# Designing a nanobody against a BrnT family toxin

A tryptophan on a strand of a bacterial BrnT family toxin is the landmark of the site explored here, which also takes in helical glutamates and nearby loops. The binder is a nanobody (VHH). All structures and outcomes are computed rather than measured, with each effect found by comparing predicted interfaces.

The target sequence is: MPSHPRLDRLVWDDWNRDHLAKHAVLPEEAEEMVAGDPMVRQTSKDRLQVIGPNLTGRILPVVTGRVPNELGAYDVFSARPASRKERDMCRKLKGGSTP

The starting nanobody is: DVQLVESGGGLVQAGGSLRLSCAASGFTFSDTDMYWGRQAPGKGREWVSGIRSGTGKTAYASSVKGRFTISRDNAKNTLYLQMNNLKPEDTALYYCVKLGREEDPEKGRTVFSAYWGQGTQVTVSS

Predicted complex (target, then binder):
Amino acid sequence: MPSHPRLDRLVWDDWNRDHLAKHAVLPEEAEEMVAGDPMVRQTSKDRLQVIGPNLTGRILPVVTGRVPNELGAYDVFSARPASRKERDMCRKLKGGSTP
Amino acid sequence: DVQLVESGGGLVQAGGSLRLSCAASGFTFSDTDMYWGRQAPGKGREWVSGIRSGTGKTAYASSVKGRFTISRDNAKNTLYLQMNNLKPEDTALYYCVKLGREEDPEKGRTVFSAYWGQGTQVTVSS
């Protein structure tokens, strides 16, 4: 099991759905990525950067924030396609180091 | 209560075939996108395949595309995975997965969650 917080639930509203559409990311792509086994990095007290592949292998960096008083629930602040550097980092960490 | 019960796993030689089944209950299966995931020993979980409810559109991980076929029978509340030309690297615990959304109109939001079954073991010998 990962040592990072589990993101059990994603919370969608009209704003963050519209925001993802501007970056050509569908909510289901982010959902697939988060429900899998993503890499998670805490960037502030309440913010997590989550990155990994969706079902078809598209690497998606997603920024989330903890929903107050709702354990395991996270707002989605942004999602976008990964840069080449991010795709390379993701491949190294998931594929290259497993014993 | 949501129940996902996988079956059909076993030991098979490389090049062989298996068909996995997932009996689903506790939710409206026909309205739900369904997925197969797997976890090999010492590795993280990975997606294998997905099938959309309404359209029936399918998607596959690159490692299994052309060898595996996902299908569903909404009348039987059952998800299937036909696995052909199996390789030792396909050895894993295979999970049936539902991705669900609950509307909360009072708060103007939709809450997504994922539910993973207990899994069925597939072991491919060389």

Residues are numbered sequentially along each chain, not by an antibody scheme. At the start, the binder's CDR3 loop runs along a target strand, with Thr110 and Phe112 making backbone hydrogen bonds to the target's Trp12 and Leu10. The binder's Tyr35 and Trp47 rest against the target's Glu32 and Leu55, while its Arg52, Arg101, Lys107 and Arg109 form salt bridges with target glutamates.

Each design applies substitutions to the baseline, meaning the best binder so far. They are carried forward only if the prediction improves.

## CDR3 and the acidic helix

Is predicted binding lower or higher after G108S? Neither; it is essentially the same. The binder's Gly108, in CDR3, only grazes the target's Trp12 and Asp13, and serine just brushes Asp13. There seems to be room for a small side chain but little for it to do, and the baseline keeps glycine.

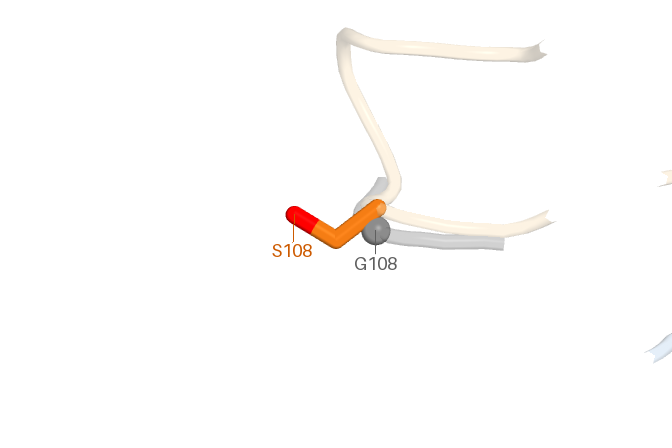
G108S is shown with no target residue near enough to draw; close-ups use gray for the old side chain, orange for the new and blue for target residues. The close-ups each come from a single predicted structure, whose polar contacts are dashed; the text follows the consensus of the predictions, so the two can differ.

Is the R52K variant predicted to be a stronger binder? No, it binds about as well. Arg52, in the binder's CDR2, forms a salt bridge with the target's Glu28, whereas lysine hardly reaches it. Keeping a positive charge near this acidic helix may be enough, even without that particular bridge.

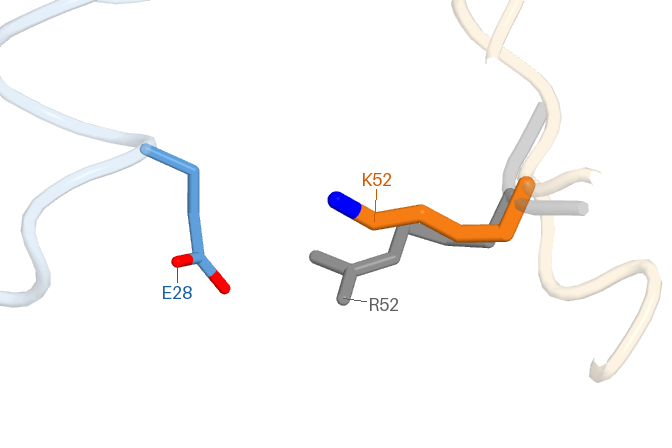
R52K is shown beside the target's Glu28.

Does L99S weaken the modelled interaction? No, the interaction tightens, and this design becomes the baseline. Leu99, in the binder's CDR3, lightly touches the target's Glu32 and Ala35, while serine makes no lasting contact. The binder's Tyr35 also loses its hydrogen bond and packing with Glu32, and its Phe112 comes away from the side of the target's Leu10. These losses do not explain the gain.

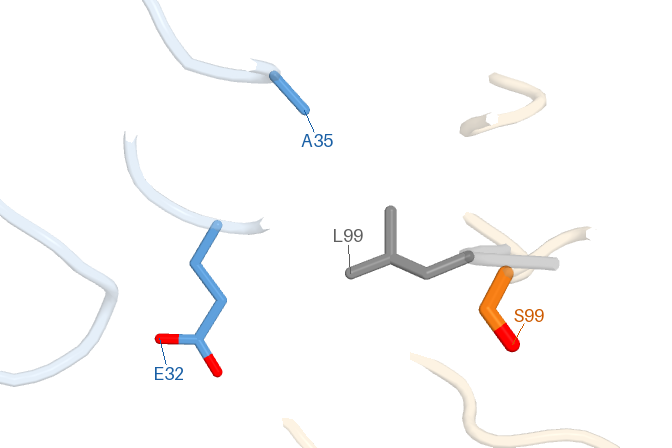
L99S is shown with the target's Glu32 and Ala35.

## The target's strand and Leu55

Is predicted binding lower or higher after R109I/T110F? Much lower, and the model no longer places the binder reliably. In the baseline, the binder's Arg109 lies against the target's Val11 and pairs with Glu70, while Thr110 bonds to the Trp12 backbone. Isoleucine cannot make a salt bridge, and phenylalanine adds considerable bulk beside the strand. Either could be responsible.

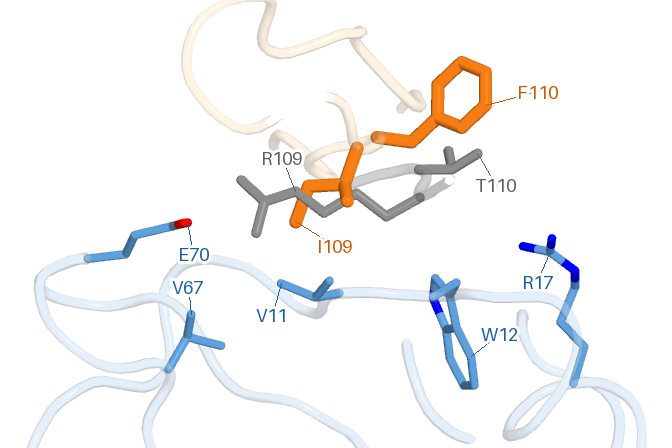
R109I/T110F is laid onto the baseline's pose, near the target's Val11, Trp12, Arg17 and Glu70.

Is the T110Y/F112D variant expected to be a stronger binder? No, it is far weaker, with no dependable docking position. Both binder positions normally pair with the target's strand through their backbones, and Phe112 also leans on the target's Glu31. Aspartate replaces that ring with a negative charge near a glutamate, a plausible mismatch, but its effect cannot be separated from that of the bulky tyrosine.

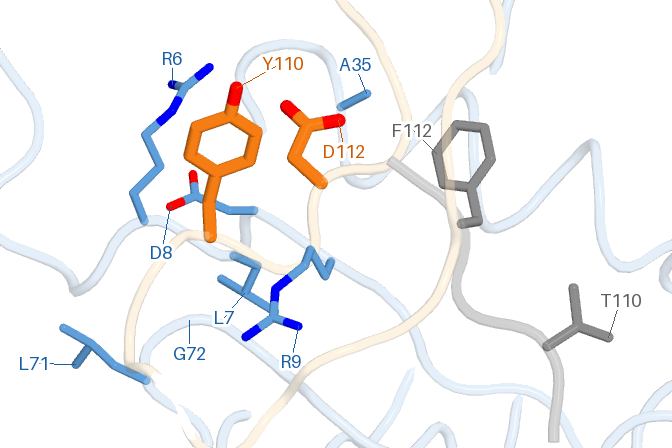
T110Y/F112D is overlaid on the baseline's pose, with target residues including Arg6, Asp8, Arg9 and Ala35.

Does G50N weaken the predicted interaction? Yes, severely. Gly50, in the binder's CDR2, only skims the target's Leu55, and asparagine presses against it. A close approach of like charges, between the binder's Arg45 and the target's Arg6, also disappears. Neither change looks harmful in itself, so one can only infer that a larger, polar side chain fits poorly against this leucine.

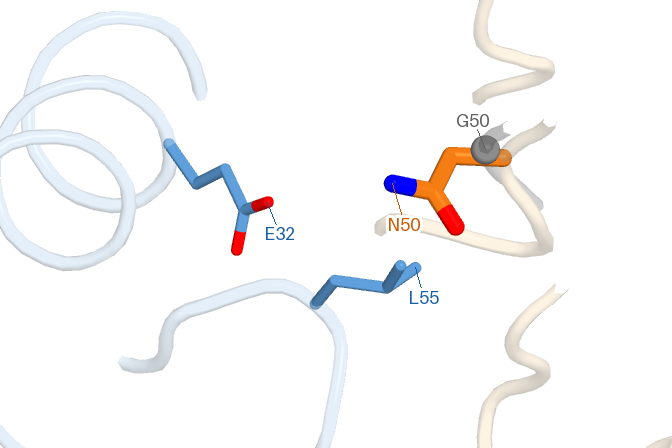
G50N is shown with the target's Glu32 and Leu55.

Is computed binding lower or higher after T110L? Far lower. The binder's Leu110 keeps the backbone hydrogen bond to the target's Trp12, and its Tyr35 even regains packing on the target's Glu32, so the contacts offer no direct explanation. Since this substitution is made alone, the side chain evidently matters: threonine's compact shape, its hydroxyl or both may suit the spot.

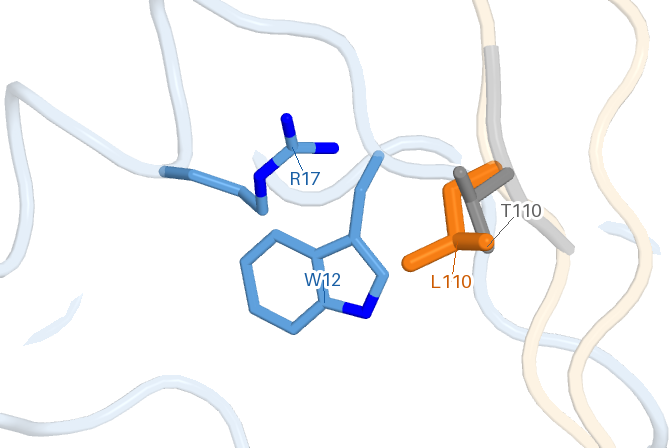
T110L is shown next to the target's Trp12 and Arg17.

Is the R109H variant a stronger binder in the model? No, it is much weaker. Histidine at this CDR3 position still packs against the target's Val11, but arginine's salt bridge to Glu70 is gone. Histidine is shorter and mostly uncharged at neutral pH, which suggests that the position needs reach and positive charge as well as packing.

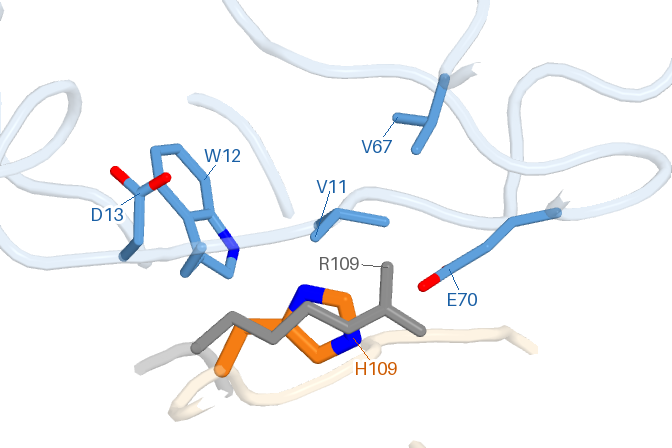
R109H is shown among the target's Val11, Trp12, Asp13, Val67 and Glu70.

## Around Glu28, Glu31 and Glu32

Does R52K/K57S weaken the predicted interaction? No, it is essentially unaffected. In this baseline, the binder's Arg52 lies along the target's Glu28 and bridges to Glu32, whereas lysine bridges to Glu28 instead. Position 57, also in CDR2, has no consistent target contact as lysine or serine. The neighbouring glutamates appear to offer alternative partners for a positive side chain.

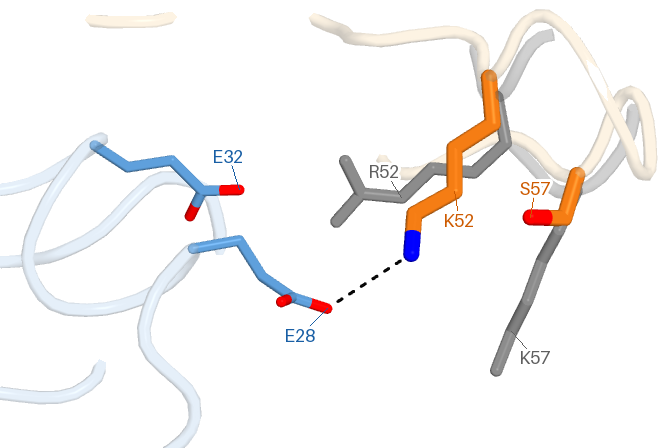
R52K/K57S is shown with the target's Glu28 and Glu32.

Is predicted binding lower or higher after R101N/T110L? Much lower, and the binder's placement becomes uncertain. Asparagine removes the charge with which the binder's Arg101 pairs with the target's Glu31, while leucine again replaces the threonine opposite Trp12. Because T110L is already very costly alone, this design says little about position 101.

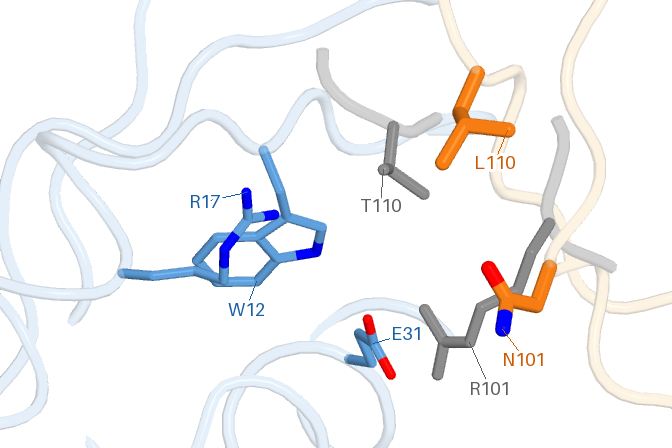
R101N/T110L is superimposed on the baseline's pose, with the target's Trp12, Arg17 and Glu31.

Is the G54D/S99F/T110V variant predicted to bind more strongly? No, it is a weaker binder. In the binder, position 54 stays clear of the target, Phe99 gains packing on the target's Glu32, and Val110 keeps the backbone bond to Trp12. Phe112 returns to the target's Leu10, but Arg52 loses its bridge to Glu32.

Valine resembles threonine without the hydroxyl, and Asp54 adds negative charge to a loop facing glutamates. Either might outweigh the new packing, though neither is tested alone.

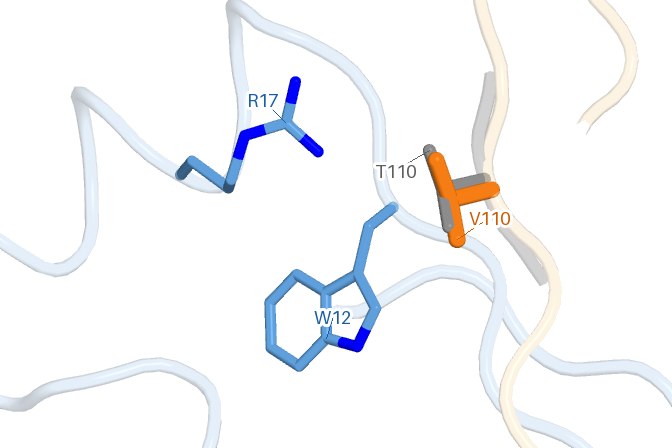
The T110V substitution is shown beside the target's Trp12 and Arg17.

Does R52K/R101Y weaken the modelled interaction? No, it tightens, and both substitutions enter the baseline. The binder's Tyr101 replaces arginine's salt bridge to the target's Glu31 with a hydrogen bond and packing on that same residue. Lys52 pairs with the target's Glu28 where arginine paired with Glu32, and Phe112 again packs against Leu10.

Since R52K has made little difference before, tyrosine is the likelier contributor, although it is not isolated. Its ring can cover a glutamate's carbon chain while its hydroxyl donates a hydrogen bond.

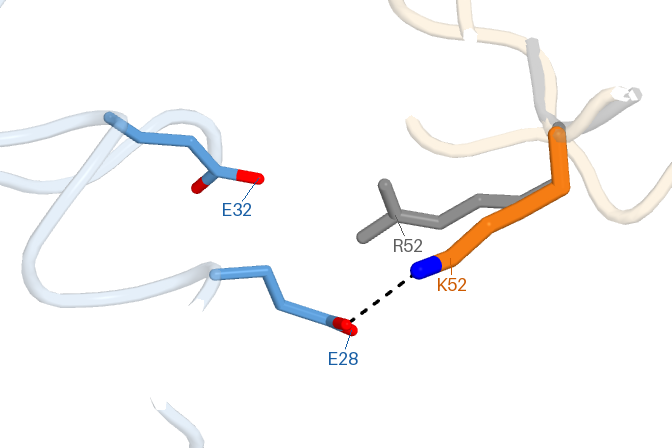
The R52K substitution is shown with the target's Glu28 and Glu32.

Is predicted binding lower or higher after K52R/S113E? Far lower, with no trustworthy arrangement of the complex. The baseline's Lys52 bridges to the target's Glu28, and its Ser113, in CDR3, sits at the fringe of the target's Asp8 and Arg9. Arginine has served at 52 before, so suspicion falls on Glu113, which may crowd the strand or repel Asp8.

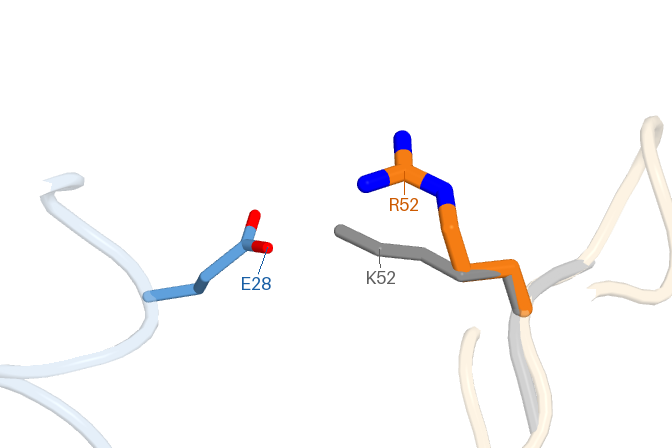
K52R is drawn on the baseline's pose, beside the target's Glu28.

Is the T32S/K52R/S99F variant expected to be a stronger binder? Yes, stronger, and it becomes the baseline. The binder's position 32, in CDR1, holds no steady contact before or after. Arg52 packs on the target's Glu28 and bridges to both Glu28 and Glu32, where lysine reached only Glu28. Phe99 covers Glu31 and Glu32, which serine did not, and the binder's Tyr35 recovers its hydrogen bond and packing with Glu32.

Fuller coverage of the helix plausibly explains the gain, but no single substitution can be credited. Phe99 also appeared in a design predicted to be weaker, so its company seems to matter.

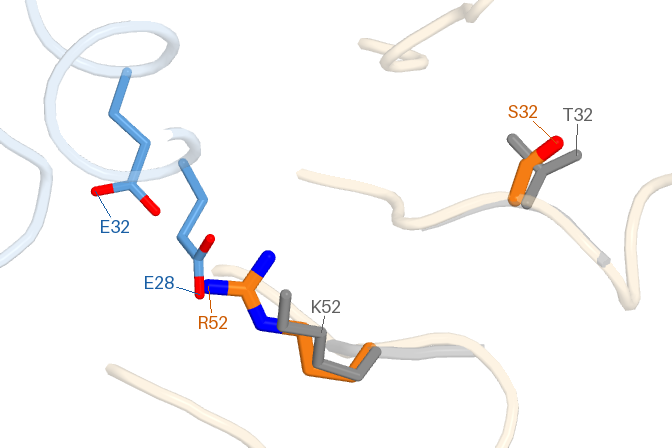
T32S and K52R are shown with the target's Glu28 and Glu32.

## Across the CDR loops

Does Y35R/F99R/F112H weaken the predicted interaction? Yes, drastically, and the model cannot settle on a pose. The baseline's Tyr35 bonds to the target's Glu32 and packs on it and Leu55, Phe99 covers Glu31 and Glu32, and Phe112 rests on Leu10 and Glu31. Arginines might seem natural partners for an acidic helix, but the combined result suggests that added charge cannot replace this set of fitted rings.

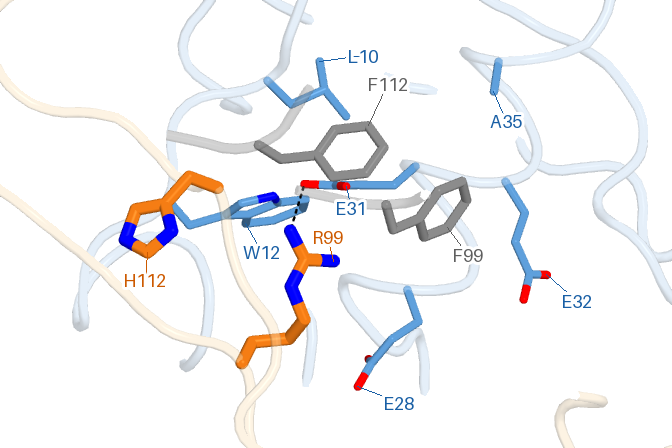
F99R and F112H are shown with target residues including Leu10, Glu31, Glu32 and Ala35.

Is computed binding lower or higher after A59V/G108S? Neither; it is about the same. In the binder's CDR2, valine turns alanine's glancing touch on the target's Leu55 into real packing. Ser108, like glycine, only skirts the target's Trp12 and Asp13. The extra hydrophobic contact is tolerated without an evident benefit, and the baseline is unchanged.

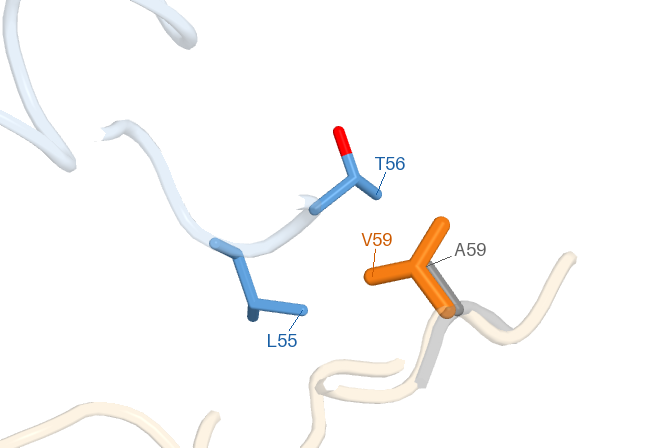
A59V is shown near the target's Leu55 and Thr56.

Is the T110I variant predicted to be a stronger binder? No, it is much weaker. In this baseline, the binder's Thr110 hydrogen-bonds to the target's Arg17 as well as to the Trp12 backbone. Isoleucine keeps only the backbone bond, and the binder's Arg52 loses its packing on the target's Glu28.

Isoleucine branches just as threonine does, so branching alone is not enough. Every replacement tried here is larger, lacks the hydroxyl, or both, which points to a need for a small polar side chain.

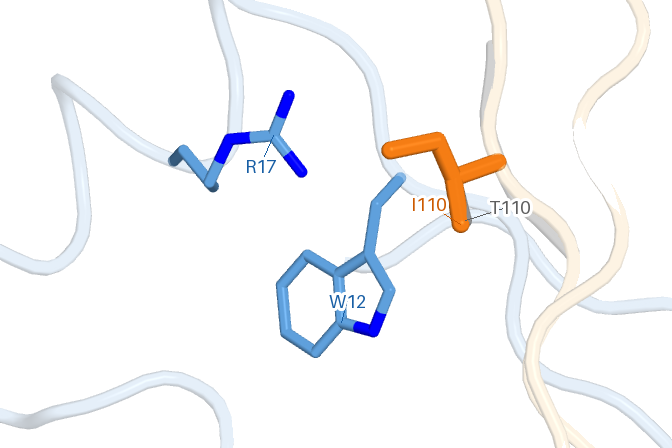
T110I is shown with the target's Trp12 and Arg17.

Does Y35F/F99L/R109D weaken the modelled interaction? Yes, greatly, leaving the binder without a convincing placement. Phe35 lacks the hydroxyl that the binder's tyrosine offers the target's Glu32, and Leu99 removes the ring over Glu31 and Glu32. Asp109 reverses the charge that paired with the target's Glu70, in place of an arginine that also packed on Val11. That reversal is a strong suspect given R109H, though all three may contribute.

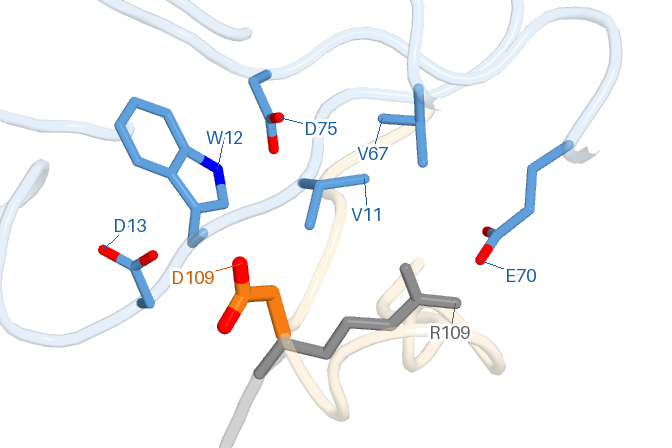
R109D is laid onto the baseline's pose, near target residues including Val11, Asp13, Glu70 and Asp75.

Is predicted binding lower or higher after G50E/Y101M/S113E? Much lower, and no reliable pose emerges. In the binder, Glu50 puts bulk and charge where glycine just met the target's Leu55. Met101 replaces the tyrosine that bonds to and packs on Glu31, and Glu113 again replaces the serine by Asp8 and Arg9. Earlier results cast doubt on both glutamates, but the blame cannot be divided.

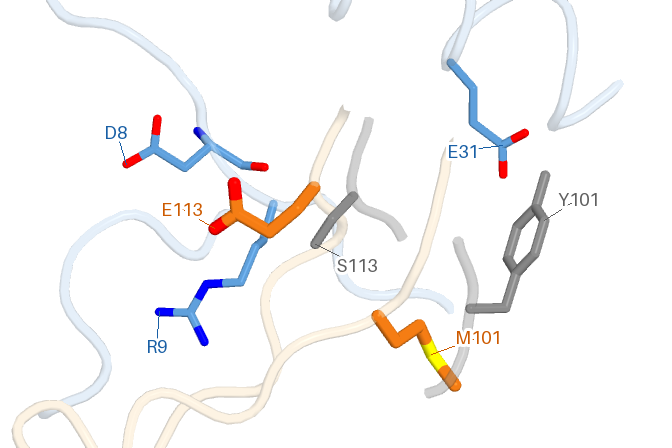
Y101M and S113E are overlaid on the baseline's pose, with the target's Asp8, Arg9 and Glu31.

## What this target wants

The best design overall comes from T32S/K52R/S99F and differs from the start by T32S/L99F/R101Y. It is predicted to bind far better than the starting nanobody, with a confidently modelled interface.

Its sequence is: DVQLVESGGGLVQAGGSLRLSCAASGFTFSDSDMYWGRQAPGKGREWVSGIRSGTGKTAYASSVKGRFTISRDNAKNTLYLQMNNLKPEDTALYYCVKFGYEEDPEKGRTVFSAYWGQGTQVTVSS

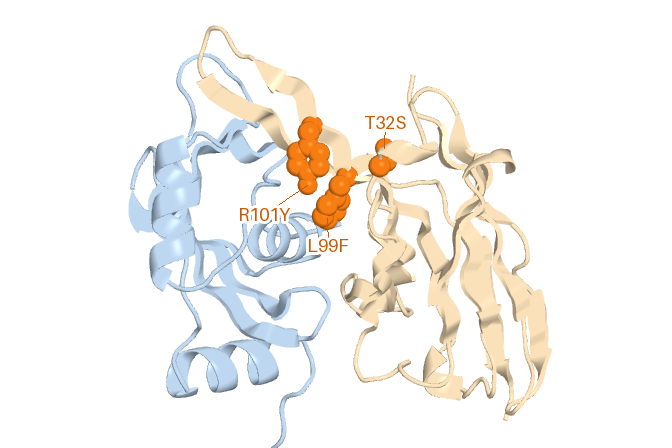
The final complex is shown with the target in pale blue, the binder in pale orange and the side chains that differ from the start as orange spheres.

Along the target's strand, the predictions favor a CDR3 that pairs its backbone with Leu10 and Trp12. The binder's position 110 does best as threonine, small and able to hydrogen-bond to the target's Arg17. Position 109 favors a long, positive arginine that spans Val11 and reaches Glu70. The binder's Phe112 packs on Leu10 and Glu31, though it is never replaced alone. Its Lys107 on Glu70 and Val111 on Arg9 are untested.

Over the target's acidic helix, the predictions favor aromatic cover combined with polar bonds. The binder's Tyr35, Phe99 and Tyr101 lie over Glu31 and Glu32, and the unvaried framework Trp47 covers Glu32, Ala35, Gly36 and Leu55. Either arginine or lysine can supply positive charge at binder position 52, while positions 57, 59 and 108 tolerate the modest changes tried.

The predictions argue most clearly against larger hydrophobic residues at binder position 110, losing the charge at 109 and filling the space at Gly50. On evidence from combined substitutions, they also disfavor acidic side chains at 112 and 113, and trading the binder's aromatic rings for more positive charge.